Biochemist: The target is a DUF1844 domain-containing protein from the Bacteroidota/Chlorobiota group.

Its sequence: MSESAQNPLDSATPEQKRQFLFMMLVQQHQQIAMVGLGEEENPATNQKEKDRSSAQYAIDTLEMLEAMTEGNRTKEMGDYLTSVLSQLRLKFASTTF

The starting nanobody, numbered sequentially along the chain: EVQLVESGGGLVQPGGSLRLSCAASGFTSGYYFDSWVRQAPGKGLEWIGRIFKESLILYNPSLKSLVTISRDNSKNTLYLQMNSLRAEDTATYYCARSSNLYFFKYDIWGQGTTVTVSS

Co-folded model of the target and the binder:
Amino acid sequence: MSESAQNPLDSATPEQKRQFLFMMLVQQHQQIAMVGLGEEENPATNQKEKDRSSAQYAIDTLEMLEAMTEGNRTKEMGDYLTSVLSQLRLKFASTTF
Amino acid sequence: EVQLVESGGGLVQPGGSLRLSCAASGFTSGYYFDSWVRQAPGKGLEWIGRIFKESLILYNPSLKSLVTISRDNSKNTLYLQMNSLRAEDTATYYCARSSNLYFFKYDIWGQGTTVTVSS
């Protein structure tokens, strides 16, 4: 049996879990967008390949998160999400698919 | 199966530097990515950064100027270089590995290494 460490999220408060999961969900879709933009290898193929619809989907999902959590984010959560969206929008606009 | 073991923690003075290591043992088939996460005493988890295959590293913007993540594939080891350490950097530091882009939970966690920044 492996000696895997306890997952620290299992002992976190509900608020701590929500904040961490929000940040990870944003980061996850940033990664999906970067893969679709051709900036990172597709994990399924180990090759860089542009995919406009995947990049757009990831950005749309982040915009949905922004809209659905309006008024219910810590300042840190809001600033992080805004920063990620700004970066991705610029890269999307400058990418030739 | 894969195990992750962090090391390199300890007591360090403010303004000092420290390099943490995360040694992976075992084999992960397919794609994976590794992350550093920390937890200050009495606080929630704070994501530091994630390293993907080859070169892309994503950092928490609030920590980007303080840390550098790297990996040595010949040693199957992930590193976290920290500089200009402050008391607020006191925390337990974890590495974590995920093998699936579509789940946002990390599947494998190390036991953590504790960094204490104090005069």

All structures and binding outcomes here are computed predictions, not measurements.

How would F33→R, L58→G and Y106→R in the binder alter its engagement with the target?

Structural biologist: They weaken predicted engagement. Binder L58 originally rests against target Q27, Q30 and Q31, while F33 grazes target Q31 and Y106 has no stable partner. The variant has no reliable pose. Glycine removes the leucine's packing surface, but either arginine could also contribute.

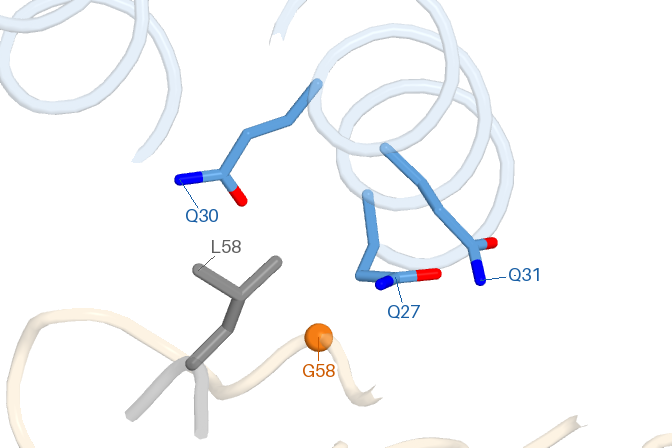
L58→G beside target Q27, Q30 and Q31, with the old side chain gray, the new residue orange and target residues blue. The close-ups each come from a single predicted structure, whose polar contacts are dashed; only those that persist from model to model count as bonds in the text.

Biochemist: What would you anticipate from E54→Y?

Structural biologist: A decline in predicted binding. Binder E54 makes no lasting target contact, and the variant cannot be placed with confidence, so the contacts don't explain the loss.

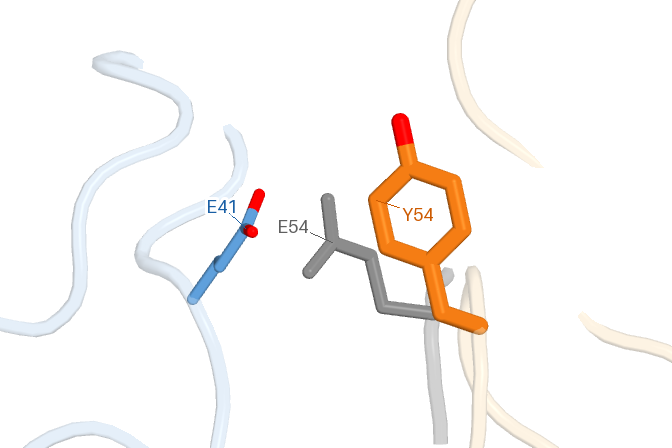
E54→Y with target E41.

Biochemist: Should R50→Y be avoided?

Structural biologist: Yes, predicted binding drops. Binder R50 hydrogen-bonds to target Q27 and Q31 and lies against Q27. The variant's pose is uncertain, but a rigid ring probably cannot reproduce arginine's flexible reach and multiple hydrogen-bond donors.

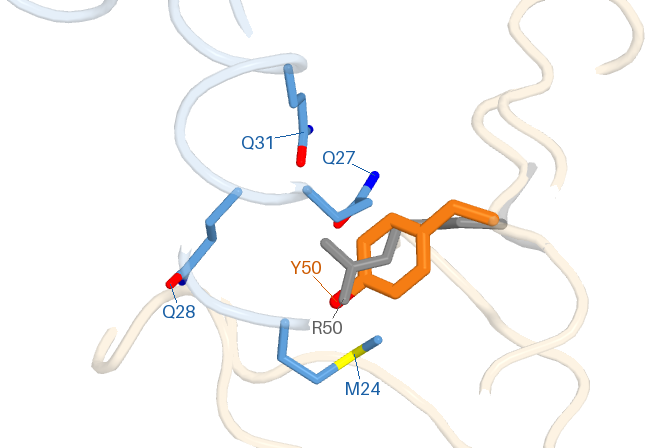
R50→Y laid onto the earlier pose, with target M24, Q27, Q28 and Q31.

Biochemist: Do K53→F, L56→M and Y102→W together tend to improve or spoil binding?

Structural biologist: They spoil it in the prediction. Beforehand, K53 hydrogen-bonds to target N46, L56 leans on target E40, and Y102 brushes target Q28. No dependable pose emerges afterward. Phenylalanine cannot supply lysine's side-chain hydrogen bond, which is one possible cause.

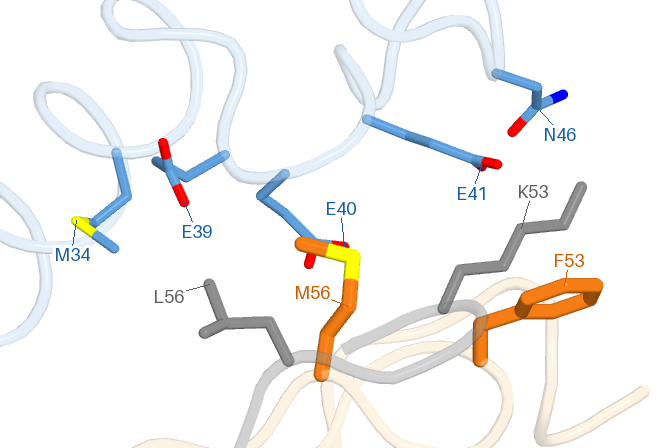
L56→M and K53→F laid onto the earlier pose, with target M34, E40, E41 and N46.

Biochemist: Are L101→I, F104→L and Y106→L likely to strengthen binding?

Structural biologist: Yes, predicted binding improves, and this variant becomes the current lead. All three sit in CDR3, the binder's third recognition loop. Residue 101 moves from target Q31 and I32 to the target's loop residue P43. Residue 104 keeps target M24 and trades L21 for Q27 and Q28. L106 reaches target F20, whereas the tyrosine had no consistent contact.

Elsewhere, binder Y31 gains a hydrogen bond to target N46, and binder L58 leaves target Q27. The leucines may fit the nonpolar helical surface around target F20 and M24 better than the rings, though no single change can take the credit.

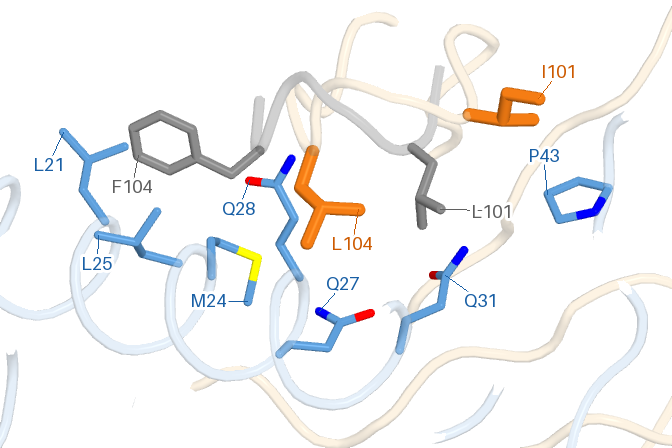
F104→L and L101→I with target L21, M24, Q27, Q28, Q31 and P43.

Biochemist: Tighter or looser after R50→Q and L104→K?

Structural biologist: Looser, as modelled. In the current lead, R50 forms a salt bridge with target E40; glutamine instead hydrogen-bonds to target Q28. Lysine at 104 only skims target M24, giving up leucine's packing against M24, Q27 and Q28.

The pose also shifts: binder W47 leaves target Y80 and picks up F20 and Q28, while binder Y31 loses its bond to target N46. Removing a paired charge and adding one beside a nonpolar patch could both be costly.

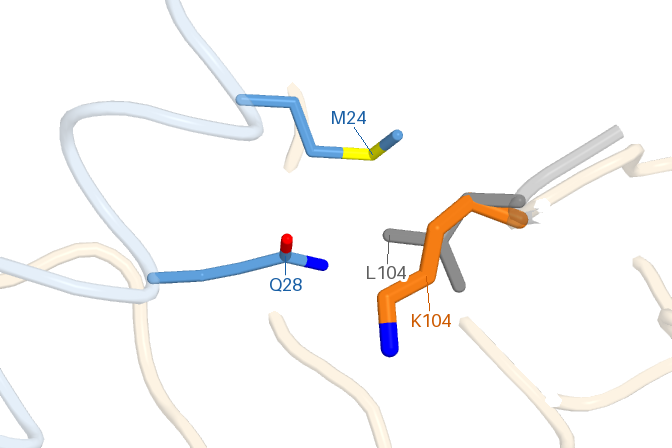
L104→K with target M24 and Q28, the old binder laid onto the new pose.

Biochemist: How would F103→Y and L104→D affect engagement?

Structural biologist: They weaken predicted engagement greatly. Binder F103 only lightly meets target Q28, whereas L104 covers target M24, Q27 and Q28. The variant has no trustworthy pose. I suspect the aspartate, since burying a short, charged side chain against methionine is unfavorable, but its effect isn't isolated.

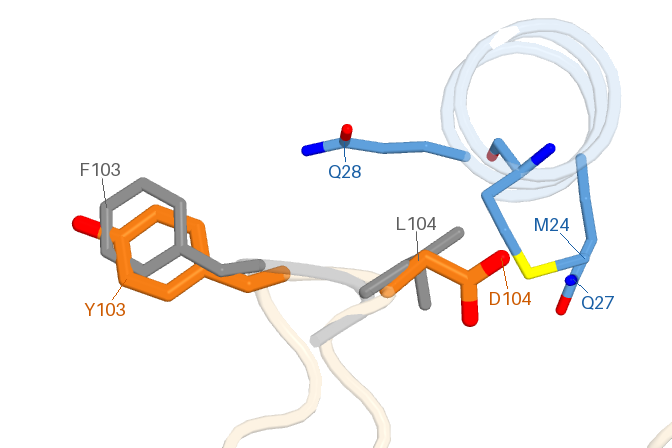
L104→D and F103→Y laid onto the earlier pose, with target M24, Q27 and Q28.

Biochemist: What would you expect from Y31→L, R50→N and L56→R?

Structural biologist: A decline in computed binding. Binder residue 31 exchanges its hydrogen bond to target N46 for packing against P43. Residue 50 loses its salt bridge to target E40 and settles against Q27. R56 now pairs with that same E40, where leucine merely grazed target E41.

The binder shifts, losing contacts that include L58 with target Q31, and its E46 comes close to target E76, where the like charges should repel. Apparently the replacement salt bridge cannot make up for all that.

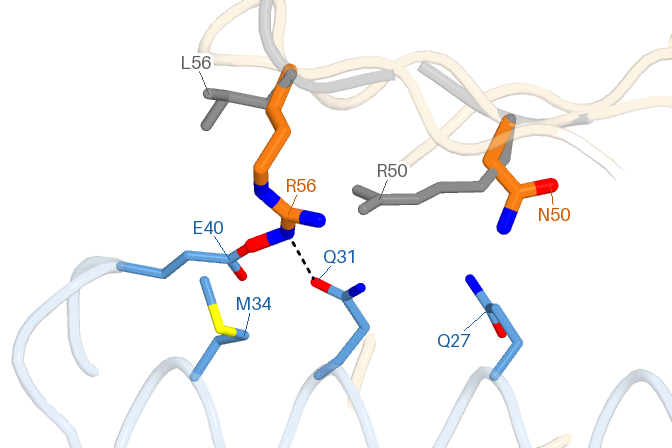
L56→R and R50→N with target Q27, Q31, M34 and E40, the old binder laid onto the new pose.

Biochemist: Should I101→V with Y102→D be avoided?

Structural biologist: Yes, predicted binding falls sharply. The current lead has I101 against target P43 and a backbone hydrogen bond between Y102 and target Q28. The variant cannot be positioned reliably. Valine offers proline less surface, and although a backbone bond needs no particular side chain, aspartate might disturb the loop presenting it.

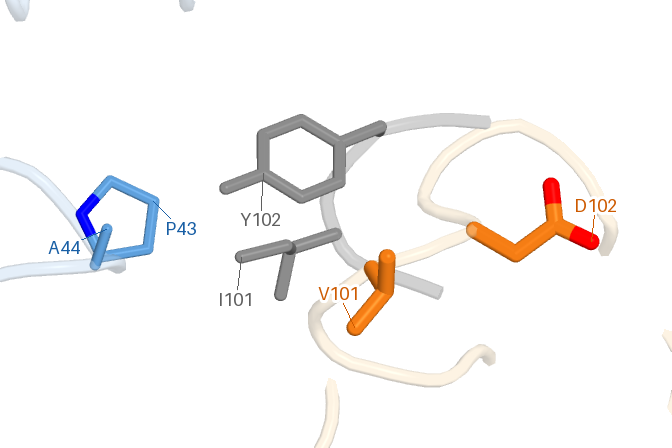
Y102→D and I101→V laid onto the earlier pose, with target P43 and A44.

Biochemist: Do R50→H, L58→I and Y102→N tend to help or hurt?

Structural biologist: They hurt predicted binding badly. At stake are R50's salt bridge to target E40, L58's packing against target Q30 and Q31, and Y102's backbone bond to target Q28. No convincing pose shows what survives. Histidine, shorter and mostly neutral, is probably a poor partner for glutamate, though the other changes may matter too.

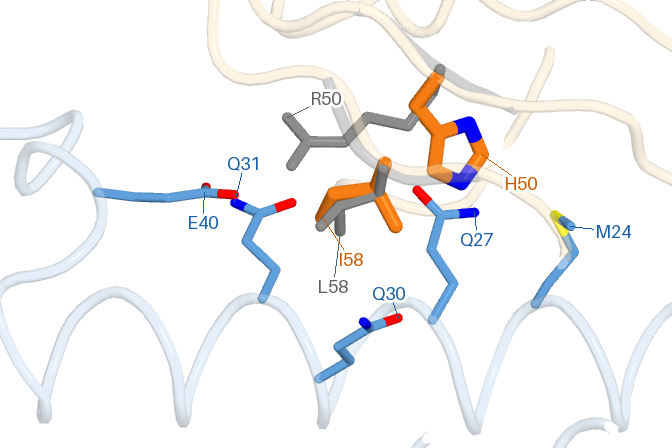
L58→I and R50→H laid onto the earlier pose, with target Q27, Q30, Q31 and E40.

Biochemist: Are Y31→I, R50→G and L104→V likely to strengthen binding?

Structural biologist: No, it is predicted to be far weaker. The pose is unresolved, but isoleucine lacks Y31's polar group for bonding to target N46, glycine cannot form a salt bridge with target E40, and valine has less reach toward target M24, Q27 and Q28. These losses may add up.

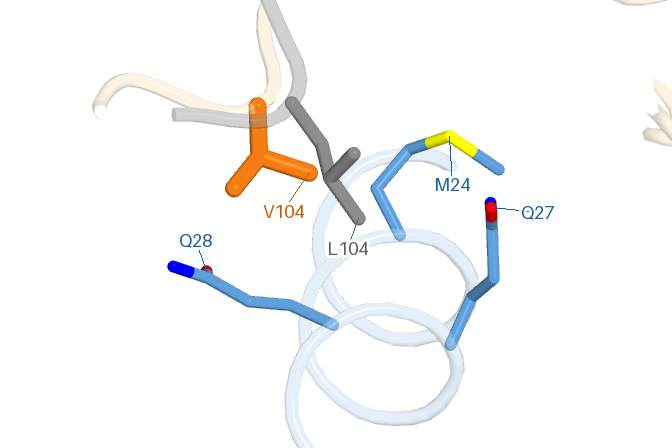
L104→V laid onto the earlier pose, with target M24, Q27 and Q28.

Biochemist: Tighter or looser with L104→W alone?

Structural biologist: Looser, by prediction. Tryptophan retains target Q27 and Q28 and adds Q31, but loses M24, while binder L58 regains target Q27. This suggests that a good nonpolar fit at the methionine is worth more than extra contact with glutamines.

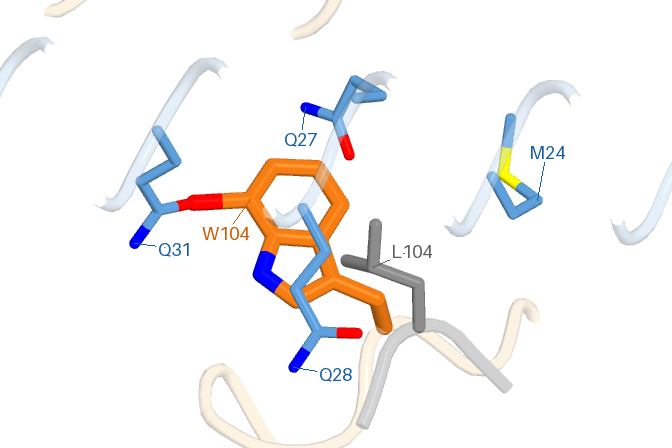
L104→W with target M24, Q27, Q28 and Q31.

Biochemist: How would F52→Y alter engagement?

Structural biologist: It strengthens predicted engagement greatly and joins the current lead. In CDR2, the phenylalanine lies against target P43, while tyrosine just brushes target N46. Binder E46 gains packing with target E76, but Y31 loses its bond to target N46 and L104 loses target Q28. A hydroxyl may suit this polar target loop, yet the contacts don't account for so large a gain.

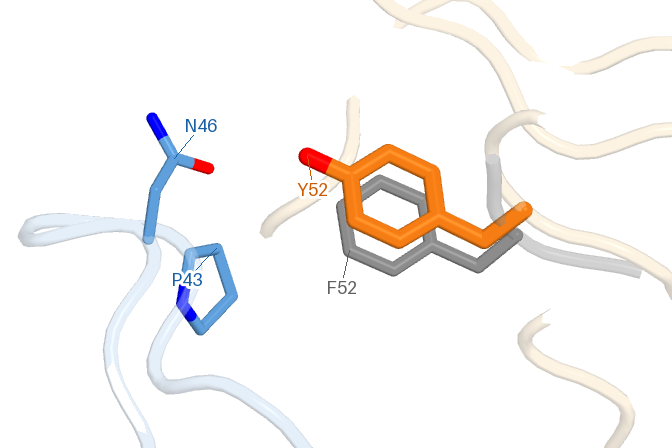
F52→Y with target P43 and N46.

Biochemist: What would you anticipate from L106→M?

Structural biologist: Essentially no difference in predicted binding, so leucine stays. Both side chains sit against target F20 and M24 in this comparison, suggesting that either flexible, nonpolar residue serves.

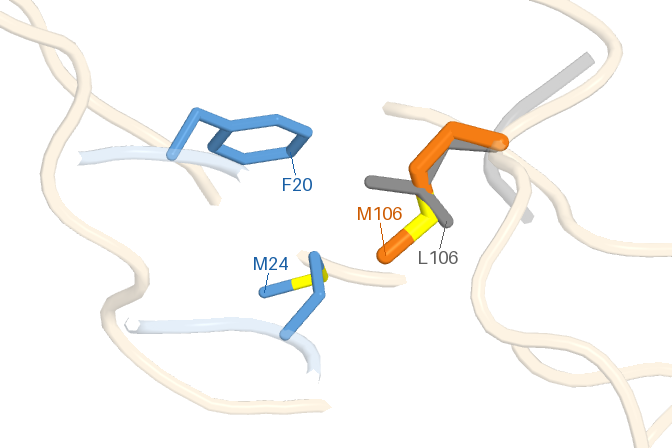
L106→M with target F20 and M24.

Biochemist: Should F33→Y with S99→N be avoided?

Structural biologist: No, the pair boosts predicted binding, and both are carried forward. In CDR1, tyrosine preserves the ring's packing against target Q31 and adds a hydrogen bond to it. Binder residue 99 has no persistent target contact in either form. The new bond is a plausible explanation, but an indirect effect of N99 on CDR3 remains possible.

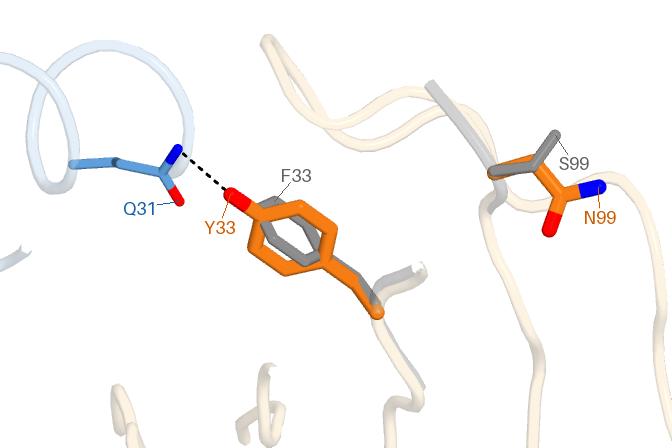
F33→Y and S99→N with target Q31.

Biochemist: Do K53→F and L106→D tend to improve or spoil binding?

Structural biologist: They are predicted to spoil it severely. In the current lead, K53 makes a salt bridge with target E41 and a hydrogen bond to target N46, and L106 rests on target F20. The variant yields no credible pose. Both changes look mismatched, with an oily ring facing polar partners and a charge facing an aromatic ring.

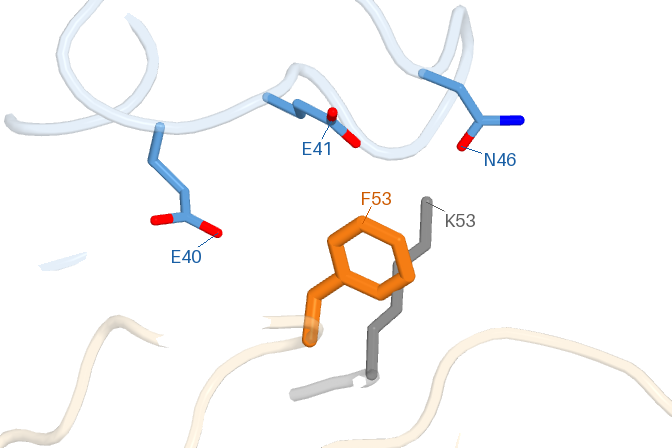
K53→F with target E40, E41 and N46.

Biochemist: Which design ranks best overall?

Structural biologist: The one combining F33→Y, F52→Y, S99→N, L101→I, F104→L and Y106→L. It is predicted to bind far better than the start, with a confidently modelled interface.

Its sequence: EVQLVESGGGLVQPGGSLRLSCAASGFTSGYYYDSWVRQAPGKGLEWIGRIYKESLILYNPSLKSLVTISRDNSKNTLYLQMNSLRAEDTATYYCARSNNIYFLKLDIWGQGTTVTVSS

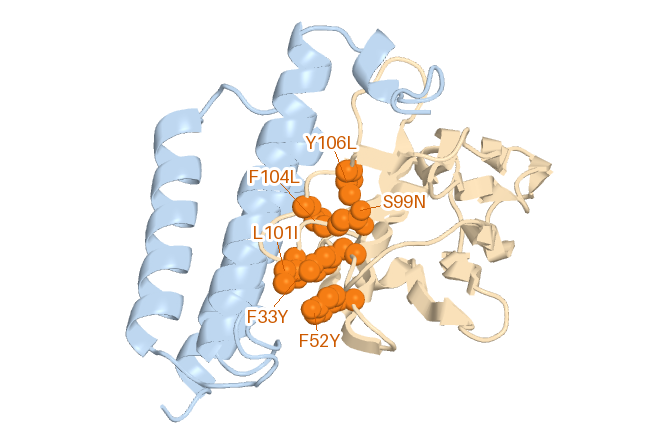
The whole final complex, with the target pale blue, the binder pale orange and side chains that differ from the start as orange spheres.

Biochemist: What does this target want from a binder?

Structural biologist: The predictions favor nonpolar cover for target P8, L9, F20, M24 and Y80. The binder's unchanged framework supplies much of it through V37, L45, W47, P61 and W109. CDR3 completes it with leucine at 104 and leucine or methionine at 106, while I101 meets target P43.

Around the target's glutamines and acidic loop, they favor hydrogen-bond donors and positive charge: R50 for target Q31 and E40, K53 for target E41 and N46, and probably Y33 for target Q31. Binder L58 adds packing there, and tyrosine is strongly preferred to phenylalanine at 52.

They argue against replacing R50 or enlarging 104 to tryptophan. Charges at 104 or 106, phenylalanine at 53 and replacements for L58 or Y102 also look unfavorable, although that evidence comes only from combined changes.